Scientist: The binder covers a glycine-rich loop and the neighbouring helices and loops of a bacterial NadR/Ttd14 AAA domain-containing protein.

The target sequence is MKQIIKRIVFTGGPGGGKTLGVNPIKRKAKKLGWKVFICRETATDLLNAGFEISDKGICVKTFQEQIVLDQIHKEDMIYNIAKQHKYPKILIIHDRAIMDGMAYLSRKDFIDILKKHKLTITSIRKRYDAIFHLVSAAIGAEASYGSKTNKIRSEDLPKAQIVDEKTKKAWKPHRHIRVIDNSTAFKAKLKRLSDEVITYLKSIPT

The starting design, a helical minibinder, is SVSEFLSKQSKEDQALFYFLMRRAAKTLTSEEAARLFVEEFANDFLFPKPFKEELFEMLLRKMRRNR

Structure prediction before any mutation:
Amino acid sequence: MKQIIKRIVFTGGPGGGKTLGVNPIKRKAKKLGWKVFICRETATDLLNAGFEISDKGICVKTFQEQIVLDQIHKEDMIYNIAKQHKYPKILIIHDRAIMDGMAYLSRKDFIDILKKHKLTITSIRKRYDAIFHLVSAAIGAEASYGSKTNKIRSEDLPKAQIVDEKTKKAWKPHRHIRVIDNSTAFKAKLKRLSDEVITYLKSIPT
Amino acid sequence: SVSEFLSKQSKEDQALFYFLMRRAAKTLTSEEAARLFVEEFANDFLFPKPFKEELFEMLLRKMRRNR
């Protein structure tokens, strides 16, 4: 029996709507015959365990390395378990993925972490069939009240805007990336995401 | 507290925090949506778990005022 397994990633900087977008898409994908698994991000779980990013705790690089390691393990575990299910079409939705670590580390530091674990940026990018980047609220969603952001120096940019740009750059070479921007109201943005994902799923040969 | 944690963040991150809370209060219409927003929001700003309930109550209060 041939099984189709697709892995899609929701990514982007803060406030883009990734988590709010997941459940409606899960429901629609199920109606199209997909068994859906969700791979949540791990950063919150690690922080809830009591890790400190401080002089008395661990540095950001160490924290990000543990996120990458935990994410690798969780993604592999979910994939291996999912393929053991007796469903012809399986969809795995990742709420962020390994590549998102590039938004918090220099390219060199991120590659060095990957090399220690026998991974490359290319190999990580190839794991996933489609990438959906939800542009951070820091970019174009400021609502223009005050129009105080007409001129922005790079050192004055909100951290969230920088994270979003770095995340998009990290994923951009992927063959199937879609950018969902802030050109519409937020509810319409989430509908645009849903429509892009469903269009992708309908395009897959069965 | 959320207030104390937030005061330790950059002014830019504080401004984004208030923008996102305002946008959420104006656009979200259900408690389920509010909880989902708070989960993503807390992850994005690395808020510890105890602050999530405080964030949720802050959002619900703002949503009620905007109705």

Colleague: All the structures and binding changes we discuss are a model's predictions, not observations.

Scientist: The first candidate is R23K, in the binder's second helix. What does it change?

Colleague: R23 hydrogen-bonds to the backbone of target G15 and rests against F186. With lysine, the design is predicted to bind worse, and no reliable pose emerges. Charge alone seems insufficient; arginine's reach and flat guanidinium group may matter.

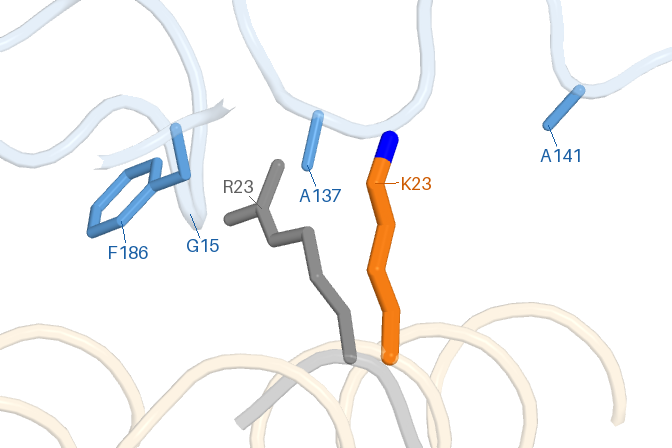
Binder R23K near target G15, A137 and F186, with the old side chain gray, the new one orange and target residues blue. Only one of the repeated predictions is pictured each time, with dashes for its possible hydrogen bonds; a bond that most other predictions lack is treated as absent in the text.

Scientist: What about E40Q, in the third helix?

Colleague: E40 forms a salt bridge with target K18 and lies against T19. Predicted affinity decreases sharply, and the binder's placement becomes uncertain. Glutamine is similar in size but neutral, which suggests this loop needs the negative charge.

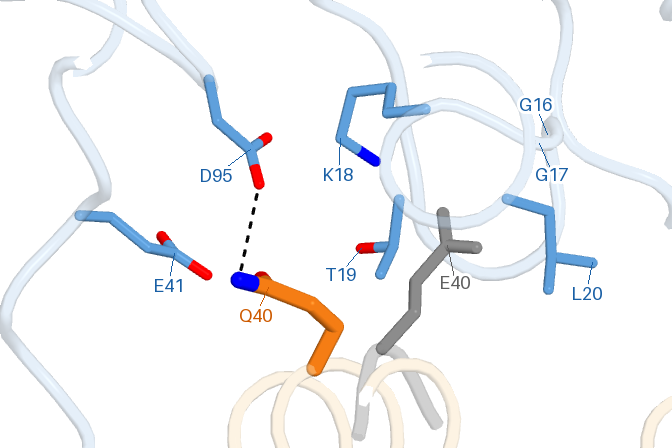
Binder E40Q beside target G16 through L20.

Scientist: And E40Q together with F37E and L46E?

Colleague: Besides E40's contacts, binder F37 grazes target L20, and L46, in a loop, grazes target L47. This candidate is far inferior by the score and has no dependable pose. E40Q alone already fares badly, so the other substitutions cannot be judged.

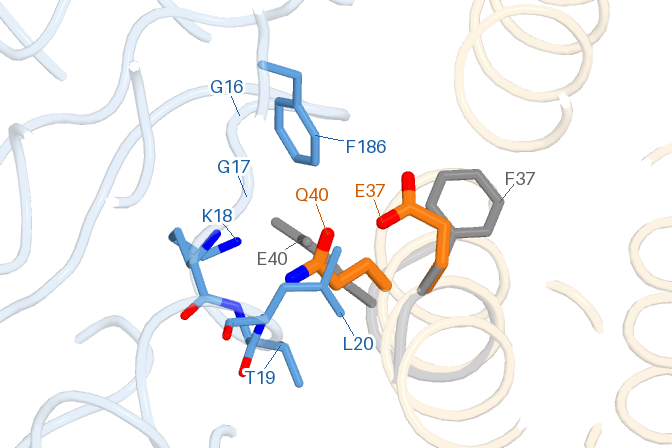
Binder E40Q and F37E, overlaid on the earlier pose, near target G16 through L20 and F186.

Scientist: How do D13L, L36Y and D44A fare together?

Colleague: D13, in the second helix, brushes target K159 and A160. In the third, L36 brushes target T19 and N23, while D44 sits against P14 and pairs with R96. The combination is predicted to be severely damaging, with no convincing pose. Losing that salt bridge is a plausible cause, but no substitution is isolated.

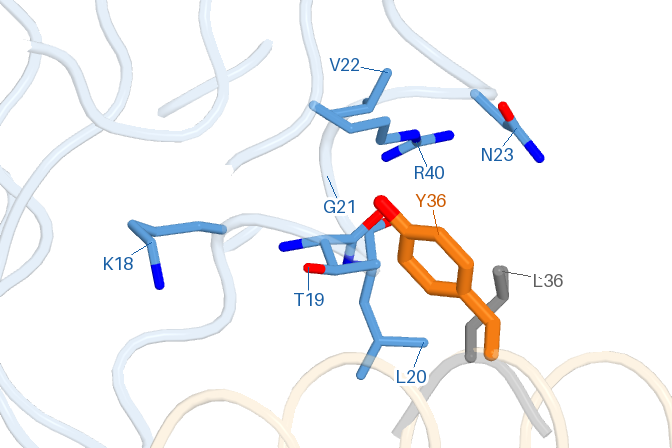
Binder L36Y, overlaid on the earlier pose, near target T19, L20 and N23.

Scientist: What does E12S do?

Colleague: E12, in the second helix, leans on target P158. The substitution is favored by the calculation, so this design becomes the incumbent. Serine keeps that contact and adds a hydrogen bond to the backbone of target D156. A small, neutral side chain may fit better beside this acidic residue.

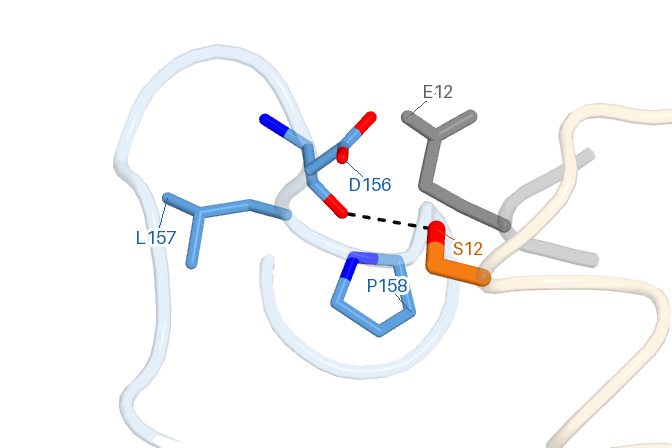
Binder E12S beside target D156, L157 and P158.

Scientist: Now R22M, on that new incumbent?

Colleague: R22, also in the second helix, has no consistent contact with the target. The candidate is inferior by the score. Methionine makes no lasting contact either, so the interface offers no explanation.

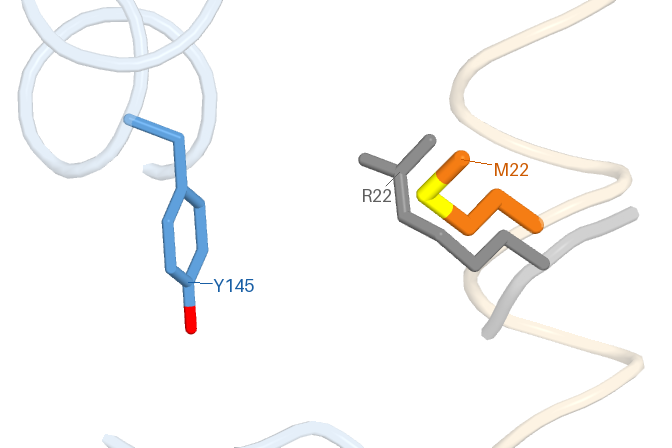
Binder R22M near target Y145.

Scientist: And its neighbour, with R23T?

Colleague: Arginine still bonds to target G15 and lies against F186. Predicted affinity decreases, and the model cannot place the binder confidently. Threonine, like lysine, lacks the guanidinium group that probably serves both contacts.

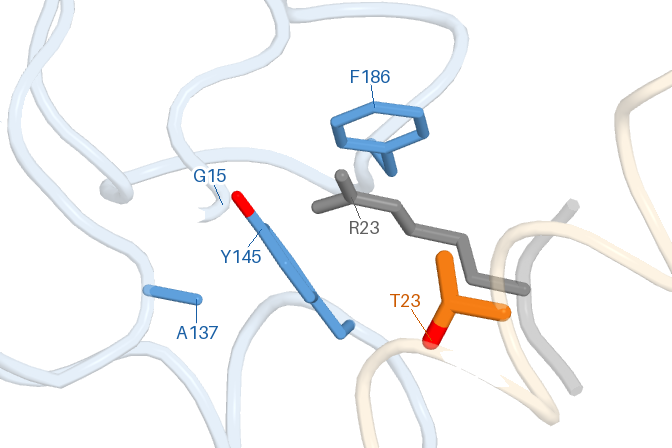
Binder R23T near target G15, A137, Y145 and F186.

Scientist: What happens with L16N, L36Y and E39H?

Colleague: L16, in the second helix, nestles against target A137 and A138. In the third, L36 contacts target T19 and E39 hydrogen-bonds to T44. The set is strongly disfavored by the calculation, leaving the pose unresolved. A polar asparagine may suit those alanines poorly, though any of the three substitutions could be responsible.

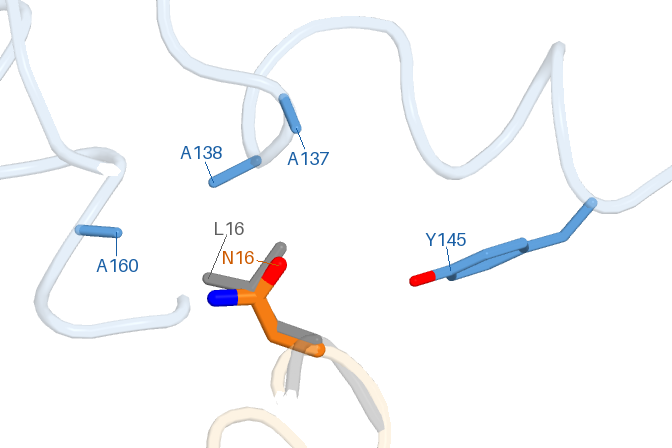
Binder L16N, overlaid on the earlier pose, near target A137, A138, Y145 and A160.

Scientist: Suppose the only substitution is L16W?

Colleague: That replaces the leucine on target A137 and A138 with a large aromatic residue. It is predicted to bind much worse, without a trustworthy pose. The site may call for a side chain that is both nonpolar and moderate in size.

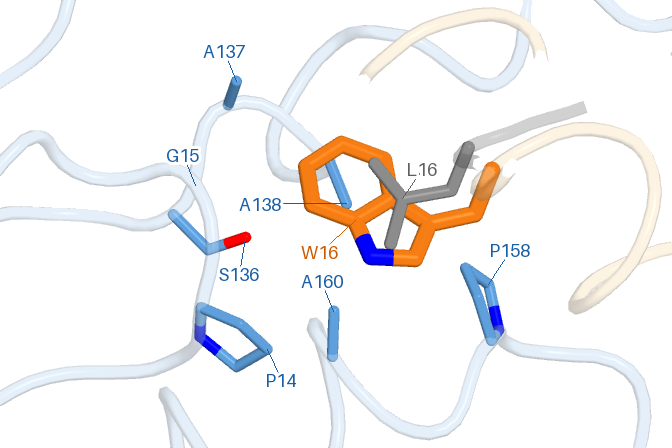
Binder L16W near target G15, A137, A138 and P158.

Scientist: How about F47L, in the loop after the third helix?

Colleague: Binder F47 only skims target T44 and L47. The substitution is predicted to be advantageous and is carried forward. Leucine's contacts are just as faint, but binder E40 gains a hydrogen bond to the backbone of target G17, and binder D44 gains a salt bridge with K18. Binder N43 stops packing against target T44. The benefit may be indirect, through how the helix settles.

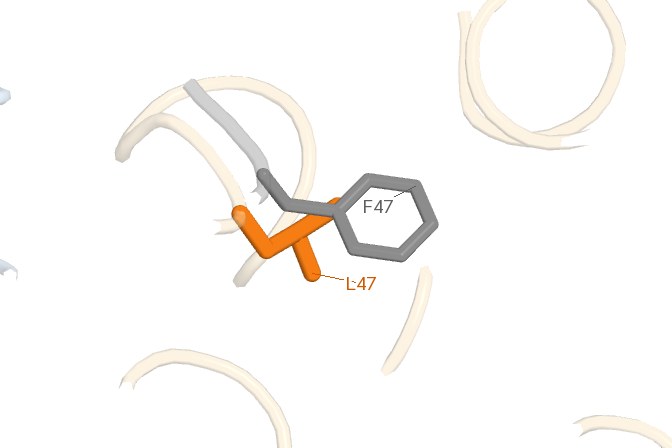
Binder F47L, with no target residue close enough to be drawn.

Scientist: What is the prediction for E40F?

Colleague: In the incumbent, E40 hydrogen-bonds to the backbone of target G17, K18, T19 and L20. Phenylalanine is far inferior by the score and yields no credible pose. Glycine-rich loops like this often cradle a phosphate with their backbone NH groups. A carboxylate can probably stand in for it, whereas neither an aromatic ring nor glutamine supplies the charge.

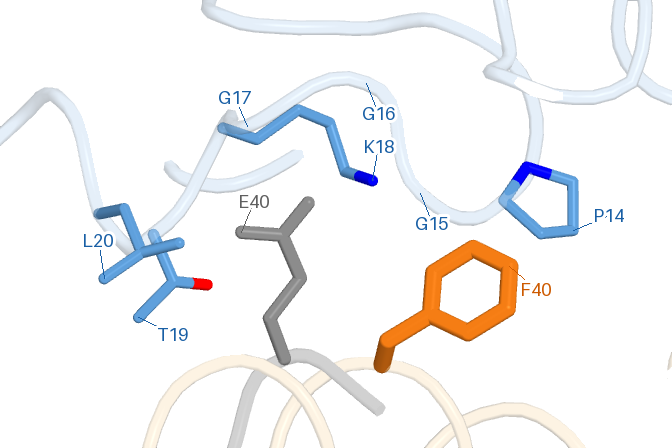
Binder E40F, overlaid on the earlier pose, beside target P14 through L20.

Scientist: And A33E with L46Y?

Colleague: A33, in the third helix, hardly reaches target L20, while binder L46 now rests on target L47 and F63. Predicted affinity increases, and both substitutions join the incumbent. E33 remains marginal, but Y46 lies against target A43, I53 and F63 and hydrogen-bonds to Q64. Binder E40 also gains packing with target K18. A ring tipped with a hydroxyl plausibly suits this mostly nonpolar patch, although the two substitutions are not separated.

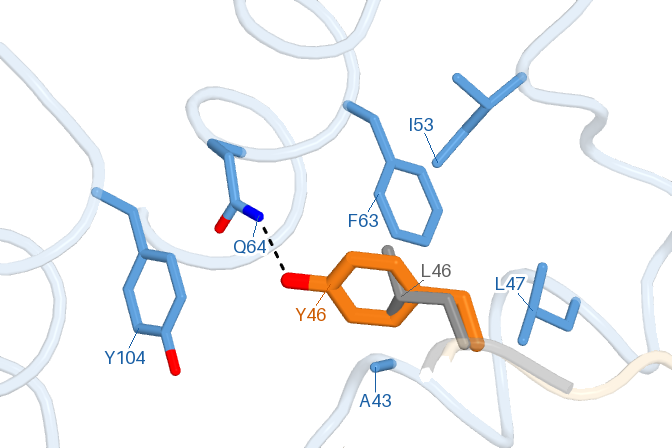
Binder L46Y among target A43, L47, I53, F63, Q64 and Y104.

Scientist: What about A42W, in the third helix?

Colleague: A42 makes only glancing contact with target T44 and L47. Tryptophan is heavily disfavored by the calculation. It does pack against target L47 and N48, and binder Y46 adds packing with Q64. However, binder L16 loses target A137, and E40 loses its bond to the backbone of target L20. The bulky ring may shift the binder away from more valuable contacts.

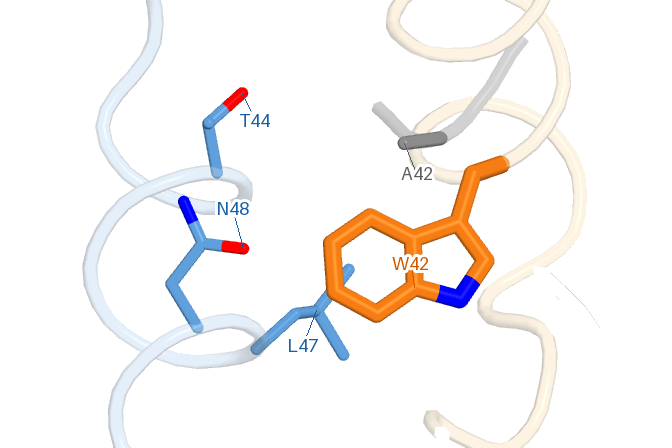
Binder A42W beside target T44, L47 and N48.

Scientist: How do L20I and K49G compare with the incumbent?

Colleague: Binder L20, in the second helix, sits against target G15, and K49, in the fourth, against N48. This candidate is predicted to bind worse. I20 contacts target A137 instead, and G49 forms a backbone-to-backbone hydrogen bond with target L47. Binder D13 and T27 gain contacts with target K159 and F186, respectively, but hydrogen bonds disappear from binder E32 to target N23, E40 to L20, and N43 to T44. Those losses may outweigh the gains, though neither substitution can be singled out.

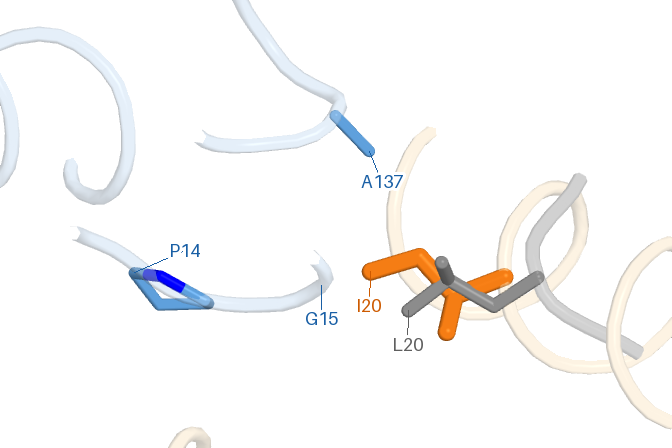
Binder L20I near target P14, G15 and A137.

Scientist: And T27E, A42Q and N43G together?

Colleague: T27, in the second helix, brushes target F186 and K187, and A42 brushes T44 and L47. N43 lies against target E41 and hydrogen-bonds to T44. The candidate is superior by the score, and all three substitutions are kept. E27 packs against target F186 and makes hydrogen bonds with K187 involving both residues' backbones. Q42 contacts target T44 and L47 and hydrogen-bonds to N48, perhaps fitting where tryptophan is too bulky. G43 retains only faint contacts, while binder Y46 adds packing with target L47 and Q64. The credit belongs to the group.

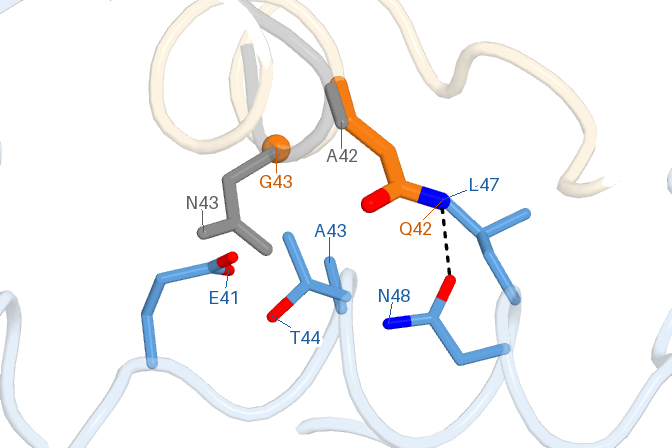
Binder N43G and A42Q near target E41, A43, T44, L47 and N48.

Scientist: Which design is best overall?

Colleague: That last one, carrying E12S, T27E, A33E, A42Q, N43G, L46Y and F47L. It is predicted to bind far better than the starting design, with a confidently modelled interface.

Its sequence is SVSEFLSKQSKSDQALFYFLMRRAAKELTSEEEARLFVEEFQGDFYLPKPFKEELFEMLLRKMRRNR

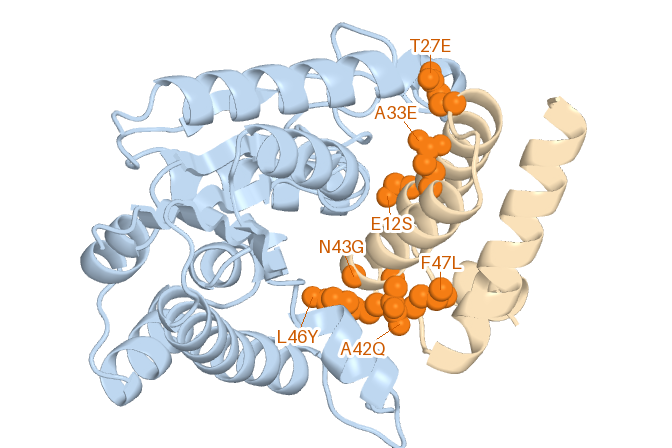
The final complex, with the target pale blue, the binder pale orange and the side chains that differ from the start as orange spheres.

Scientist: So what does this target want from a binder?

Colleague: The predictions favor acidic side chains at the glycine-rich loop. In the final model, binder E40 bonds to the target backbone from G16 to L20 and pairs with K18, while D44 pairs with K18 and R96. They also favor arginine at binder position 23, against target G15 and F186, leucine at 16, against A137 and A138, serine at 12, beside P158, and leucine at 47.

With support only from combined substitutions, they favor binder Y46 in the patch around target F63, Q42 by N48, and E27 and E33 by K187. They argue against removing the charge at binder position 40, replacing R23 with lysine or threonine, placing methionine at 22, or putting tryptophan at 16 or 42.